The starting design is a nanobody against the toxin CcdB from Acetobacteraceae, and it sits on its target mainly through CDR2 and CDR3. Every structure and every effect on binding described here comes from computer prediction, not from a laboratory test.

Target sequence: MARLDVYPMPGKRRAGYVVDVQAELLSKLATRMVVPLIPASDAPPPISELNPIIEIQDVPHVFLTQALASIPVSELRKPICSIDTHHDSITRALDVLFVGF

Starting nanobody: QVQLQESGGGLVQAGGSLRLSCTTSGLDFSALSGSWFRQAPGEEREFVGAIDFFGGPVDYADSVKGRFTISRDNAKNTFYLQMNSLKTEDTAVYYCAARLDFFFFEESDMQYWGQGTQVTVSS

Predicted structure:
């Protein structure tokens, strides 16, 4: 598993994915910090730089940074892709969440 | 001690509408996600719909999609279930349930339960 890998949504009810945003140095922990990717049609309106839009399989998704959560590694199945190409916008979104700038 | 109390149940004719309320106490309501379940006599309890703590609807059962709307009012610490175009098969005890979670909304995932309110839809 690598930082910015995309996984199927944990649970059964919600559409979308989760993005692993935890540093690879911390790969031995039992949990990963993840951010949901919610289809834009299902998501609240995006907040500027907090919620970048990312296409997964040609469908726009909202990177819902404010829903950052810890999840057990056992809930993270096989990754479907990586969004490492969005590194700068994701780092910016996490900075907005934690630092405000 | 988190407590959930449903209200607004009753007798209604088919095609009618009813709004259920679920008032909570004992925890910061803004941190709760909410779900509605229902159980008809002799049946297992089934999922109706859920809303996350950001106010986004998460899912609805296919049998109620388009007719039922879940919502929340954080100022009143209340989840709502608006039921429109009611059918006799909607007759059940309706339960409010809650959890501090964004991902897991199955019956076994719920941490807090109300005692239920009866909805009876007559033809």
């Amino acid at each position: 598993m690598a930082r910015l890998d995309v996984y199927p949504m944990p649970g059964k009810r919600r559409a979308g994915y989760v993005v692993d945003v935890q540093a690879e140095l911390l790969s031995k922990l039992a949990t990963r910090m993840v951010v949901p990717l919610i289809p834009a049609s299902d998501a609240p309106p995006p907040i500027s730089e907090l919620n970048p839009i990312i296409e997964i399989q040609d469908v726009p998704h909202v990177f819902l940074t404010q829903a950052l959560a810890s999840i057990p590694v056992s809930e993270l199945r096989k990754p479907i892709c990586s969004i490492d190409t969005h590194h700068d916008s994701i780092t910016r979104a996490l900075d907005v969440l934690f630092v405000g700038f | 001690q988190v407590q959930l109390q449903e209200s607004g149940g009753g007798l209604v004719q088919a095609g009618g509408s009813l709004r259920l309320s679920c008032t909570t106490s004992g925890l910061d309501f803004s941190a709760l996600s909410g779900s509605w379940f229902r159980q008809a006599p002799g049946e297992e309890r089934e999922f109706v719909g859920a809303i996350d703590f950001f106010g986004g609807p998460v899912d609805y059962a296919d049998s109620v999609k388009g007719r039922f709307t879940i919502s929340r009012d954080n100022a009143k610490n209340t989840f709502y279930l608006q039921m429109n175009s009611l059918k006799t098969e909607d007759t059940a005890v309706y339960y409010c349930a809650a959890r501090l979670d964004f991902f897991f909304f199955e019956e076994s995932d719920m941490q807090y339960w109300g005692q239920g309110t009866q909805v009876t839809v007559s033809s």

Both chains are numbered sequentially, without an antibody numbering scheme. The binder's D52, D59 and E106 form salt bridges with a basic target loop at R13 and R14, which its F47, V58 and F105 also touch. The binder's F102, F103 and F104 cover a largely nonpolar surface beside that loop, and its F54 rests against the target's Q66 and A67. Substitutions always refer to the binder.

The predicted outcome of G to Q at position 56 is a gain in binding. The glycine in CDR2 makes no steady contact, whereas glutamine reaches the target's loop residues A43 and P44. The added side chain probably helps by widening the interface. This mutant becomes the current lead.

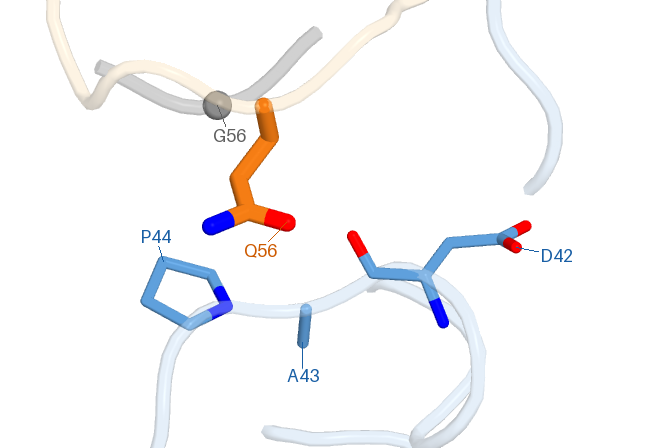
G to Q at position 56 near the target's D42, A43 and P44, with the old residue gray, the new one orange and the target's residues blue. Each close-up shows one of several predicted models, with close polar atoms joined by dashes; the description keeps to bonds found in a majority of the models.

With F to L at position 103 and F to M at position 104, the binder is expected to bind far worse. In the lead, F103 lies against the target's M9, P10, V18, P36, A69 and I71, and F104 against P10, G11 and E75. The mutant cannot be placed reliably on the target. Both replacements are hydrophobic, so flat rings may matter here, though the two effects cannot be separated.

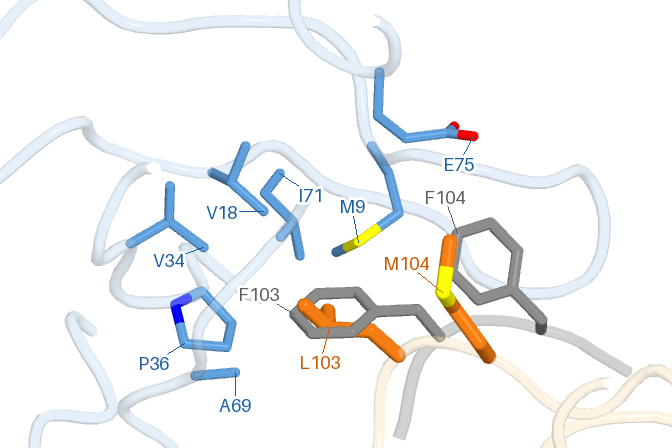
F to L at position 103 and F to M at position 104, with the target's M9, V18, P36, I71 and E75.

Following F to Y at position 102, the target should be bound about as well as by the current lead. Tyrosine keeps the backbone hydrogen bond to the target's R14 and the contacts with P36, I38 and L64. It adds a hydrogen bond to R14 but loses touch with A67, and these changes may cancel. The lead stays.

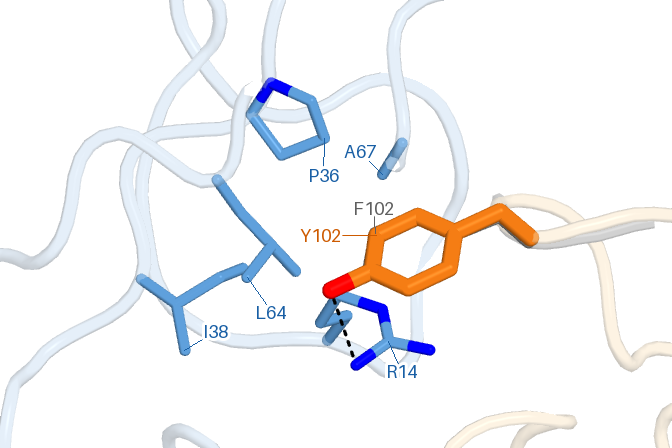
F to Y at position 102, with the target's R14, P36, I38, L64 and A67.

Set R to V at position 99 together with F to Y at position 102 against the current lead, and the predicted advantage goes to the mutant. Y102 again adds its hydrogen bond to the target's R14, this time keeping A67 as well. Position 99 has no steady target contact as either residue. Since tyrosine alone is neutral, valine presumably helps indirectly, perhaps by shaping CDR3 or removing positive charge from a binder that faces a basic loop. Both substitutions join Q56 in the lead.

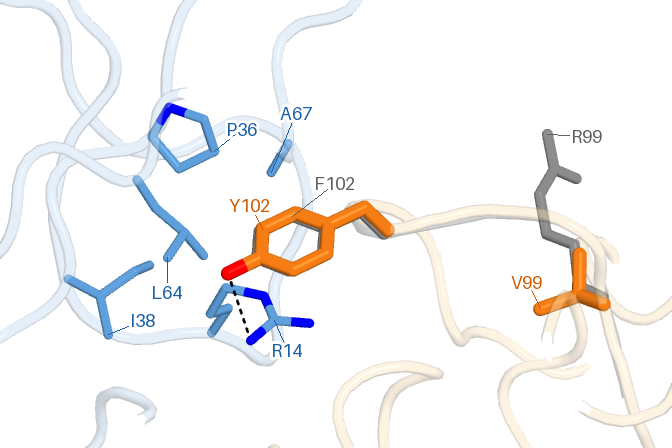
F to Y at position 102 and R to V at position 99, with the target's R14, P36, I38, L64 and A67.

The computed outcome of D to Y at position 52 is a large loss of binding. The aspartate forms a salt bridge with the target's R14, and with tyrosine no dependable bound arrangement emerges. A bulky, neutral ring cannot supply that charge pairing and may also crowd the arginine.

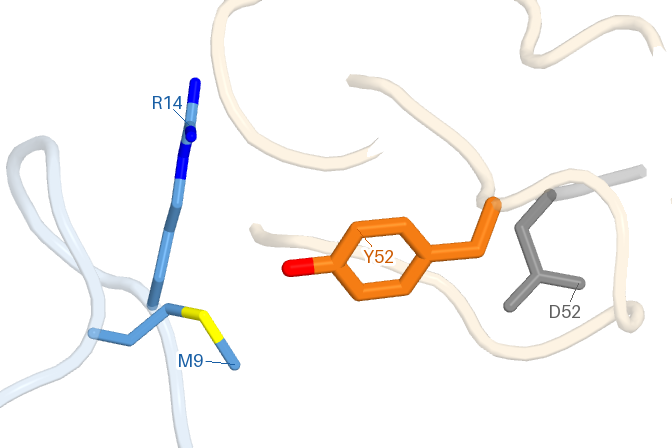
D to Y at position 52, with the target's M9 and R14.

With F to N at position 103, the binder is likely to bind far worse, according to the model. The ring's contacts across the target's nonpolar patch give way to an uncertain placement of the whole binder. A small polar amide seems a poor match for methionine, proline and valine.

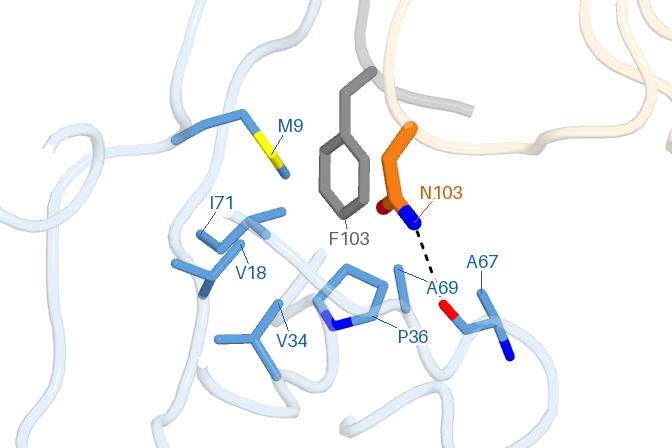
F to N at position 103, with the target's M9, V18, P36, A69 and I71.

Following F to Y at position 103 and F to W at position 105, predicted binding is far weaker than the lead's. Y103 keeps the target's M9, P10, V18 and I71 but loses P36 and A69. Position 105 only grazes R13 and R14 with either ring. The binder's Y102 also loses its backbone hydrogen bond to R14 and its contact with L64, suggesting that the pair displaces CDR3.

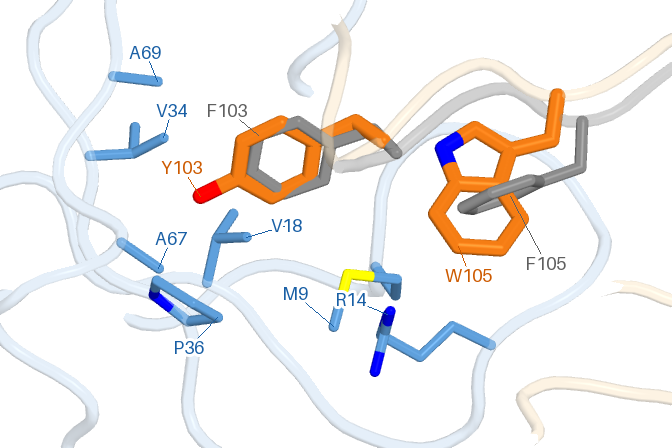
F to Y at position 103 and F to W at position 105, with the target's M9, R14, V18, P36 and A69.

When D to N at position 59 and F to Y at position 103 are compared with the current lead, the lead has the predicted advantage. N59 trades the salt bridge with the target's R13 for a hydrogen bond to that residue's backbone. Y103 again misses P36 and A69, as though its hydroxyl does not fit the nonpolar patch. Either substitution could contribute to the loss.

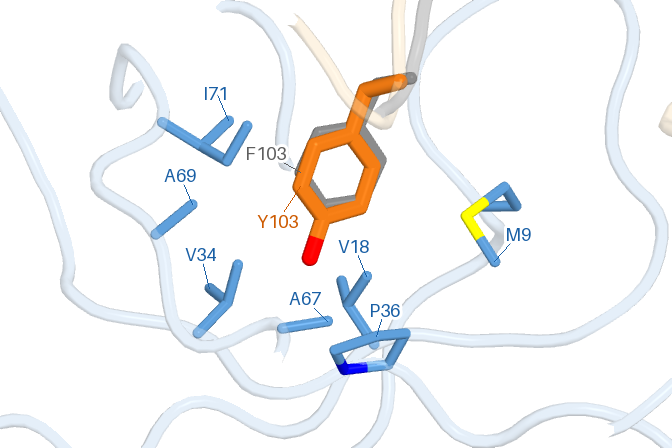
F to Y at position 103, with the target's M9, V18, P36, A69 and I71.

The modelled outcome of F to H at position 103 is a large drop in binding. Of the target residues that phenylalanine touches, histidine retains only I71. Being aromatic is apparently not enough when the ring is smaller and more polar.

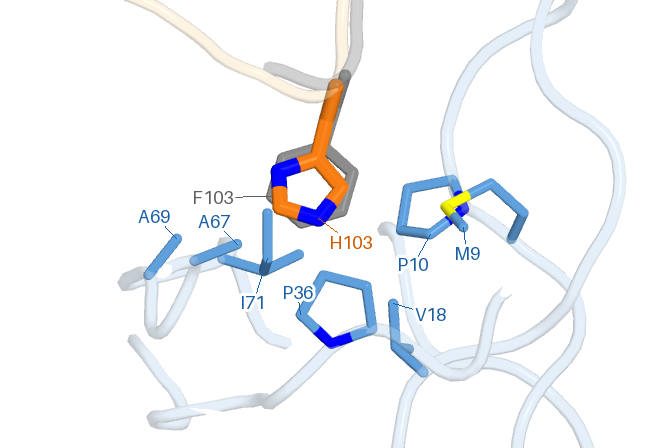
F to H at position 103, with the target's M9, P10, V18, P36, A69 and I71.

With D to Y at position 59, the binder is expected to bind worse. Tyrosine still leans on the target's R13, but the salt bridge is gone, and the binder's F103 slips away from the target's A69. Contact with this arginine seems a poor replacement for an opposite charge.

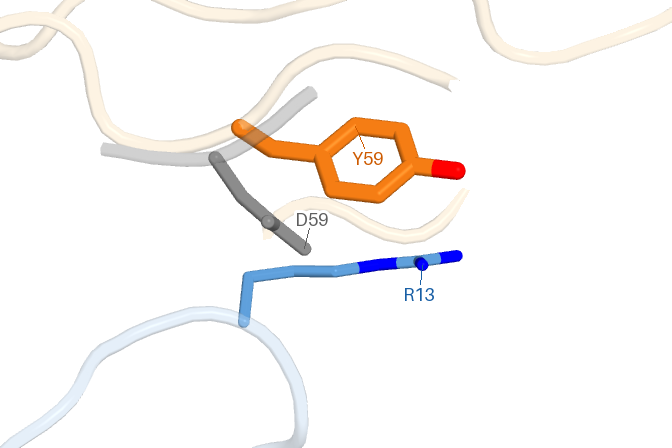
D to Y at position 59, with the target's R13.

Following F to I at position 54, the target is predicted to be bound far more weakly. The lead's F54 spans the target's L64, Q66 and A67, while the isoleucine mutant finds no convincing position on the target. A shorter, branched side chain probably cannot cover this loop as a ring does.

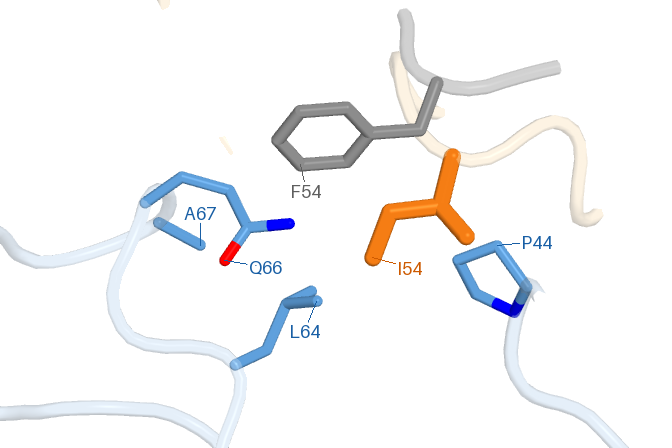
F to I at position 54, with the target's P44, L64, Q66 and A67.

Y to F at position 102, a reversion, leaves the current lead with a large predicted advantage. F102 keeps the target's P36, I38 and L64 but loses A67 and R14, and its backbone hydrogen bond moves to R13. The binder's D52 likewise switches its salt bridge from R14 to R13, its F47 loses R13, and its Q56 gains the target's D42. Phenylalanine and tyrosine tie when position 99 is arginine, so the two positions appear to be coupled: alongside V99, tyrosine may be what holds the basic loop in register.

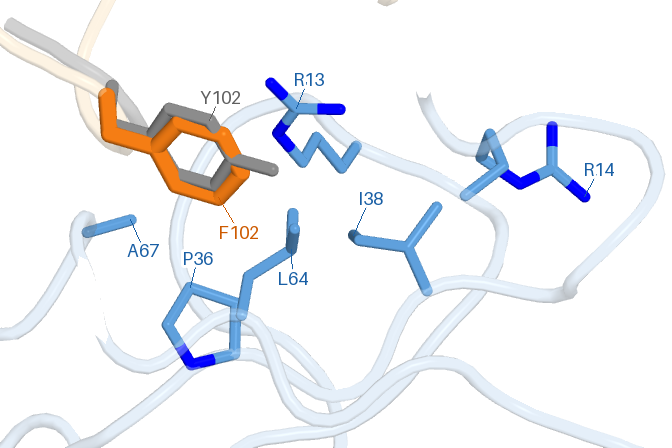
Y to F at position 102, with the target's R13, R14, P36, I38, L64 and A67.

The predicted outcome of D to I at position 52 with F to M at position 104 is a steep loss of binding. The substitutions remove the charge paired with the target's R14 and the ring lying on P10, G11 and E75, and the model cannot settle on a bound arrangement. Methionine at 104 is never tested alone, so its share is unknown.

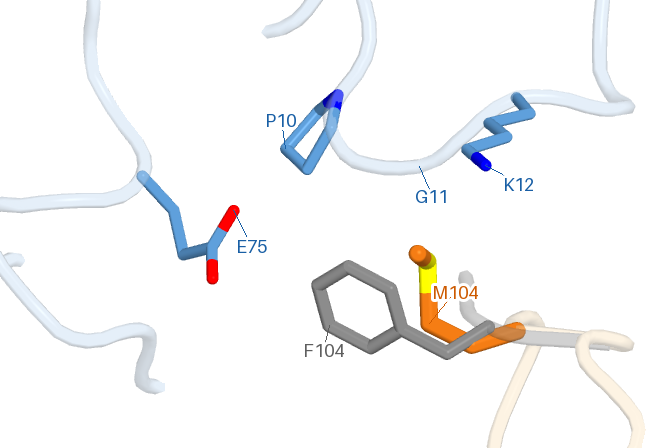
F to M at position 104, with the mutant laid onto the earlier design's pose beside the target's P10, G11, K12 and E75.

With E to D at position 106, the binder is predicted to bind worse. Aspartate keeps the contact with the target's K12 and the salt bridge with R13, and even adds a salt bridge with K12. The contacts do not explain the loss, though the shorter side chain might strain CDR3.

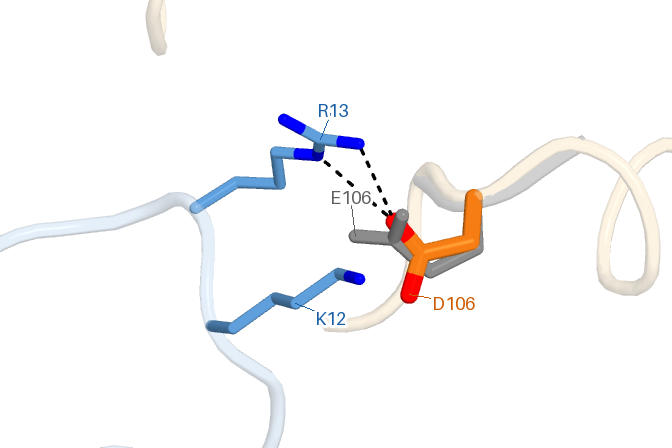
E to D at position 106, with the target's K12 and R13.

Following V to Y at position 58 and D to Y at position 59, binding is expected to be far weaker. The lead's V58 nestles against the target's R13 and R14, and its D59 pairs with R13, but the mutant's placement is unreliable. Tyrosine at 59 alone costs less, so a large ring at 58 probably adds to the damage, perhaps by crowding.

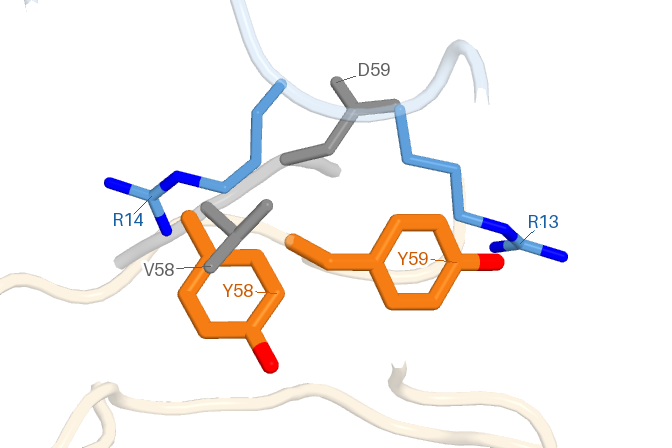
V to Y at position 58 and D to Y at position 59, with the target's R13 and R14.

Weigh V to A at position 58 plus E to N at position 106 against the current lead, and the prediction strongly favors the lead. Alanine offers less surface to the target's R13 and R14, and asparagine lacks the charge that pairs with R13. No trustworthy complex emerges, and neither substitution can be singled out.

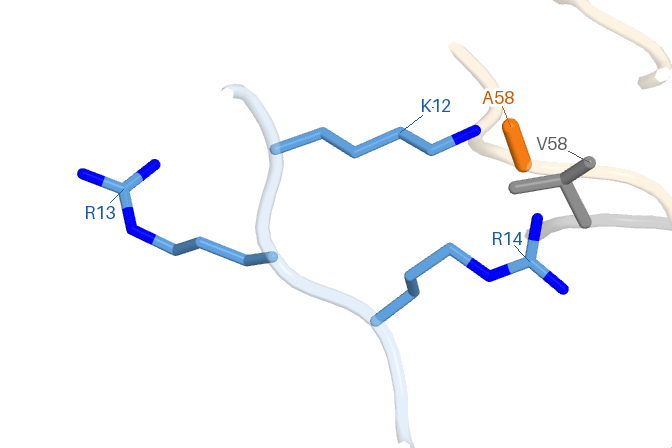
V to A at position 58, with the target's K12, R13 and R14.

The best design overall carries G to Q at position 56, R to V at position 99 and F to Y at position 102. It is predicted to bind far better than the starting design, with moderate confidence in the modelled interface.

Final nanobody: QVQLQESGGGLVQAGGSLRLSCTTSGLDFSALSGSWFRQAPGEEREFVGAIDFFGQPVDYADSVKGRFTISRDNAKNTFYLQMNSLKTEDTAVYYCAAVLDYFFFEESDMQYWGQGTQVTVSS

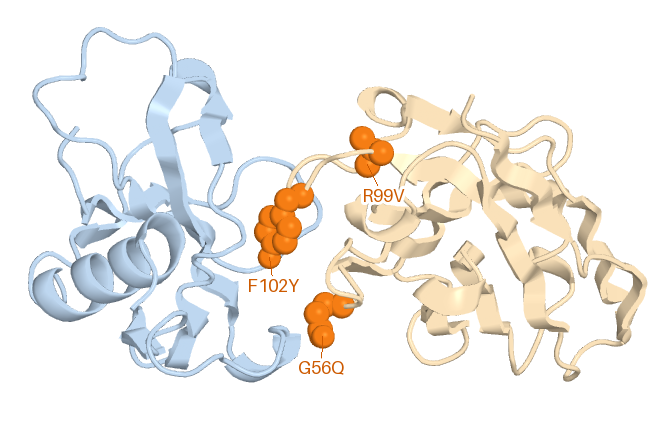
The whole final complex, with the target pale blue, the binder pale orange and the side chains that differ from the start as orange spheres.

For this target, the predictions favor a binder that meets the basic loop with acids: D52 for the target's R14, and D59 and E106 for its R13, with glutamate preferred to aspartate at 106. On the neighboring surfaces they favor phenylalanine at binder positions 103 and 54, and probably 104, although that position is only changed in combination. Tyrosine at 102 paired with valine at 99 is preferred, as is glutamine at 56 to reach the target's A43 and P44, and valine remains the safest choice at 58. They argue against neutralizing the acids, adding bulk beside the target's arginines, shrinking the ring at 54, or putting a polar side chain at 103.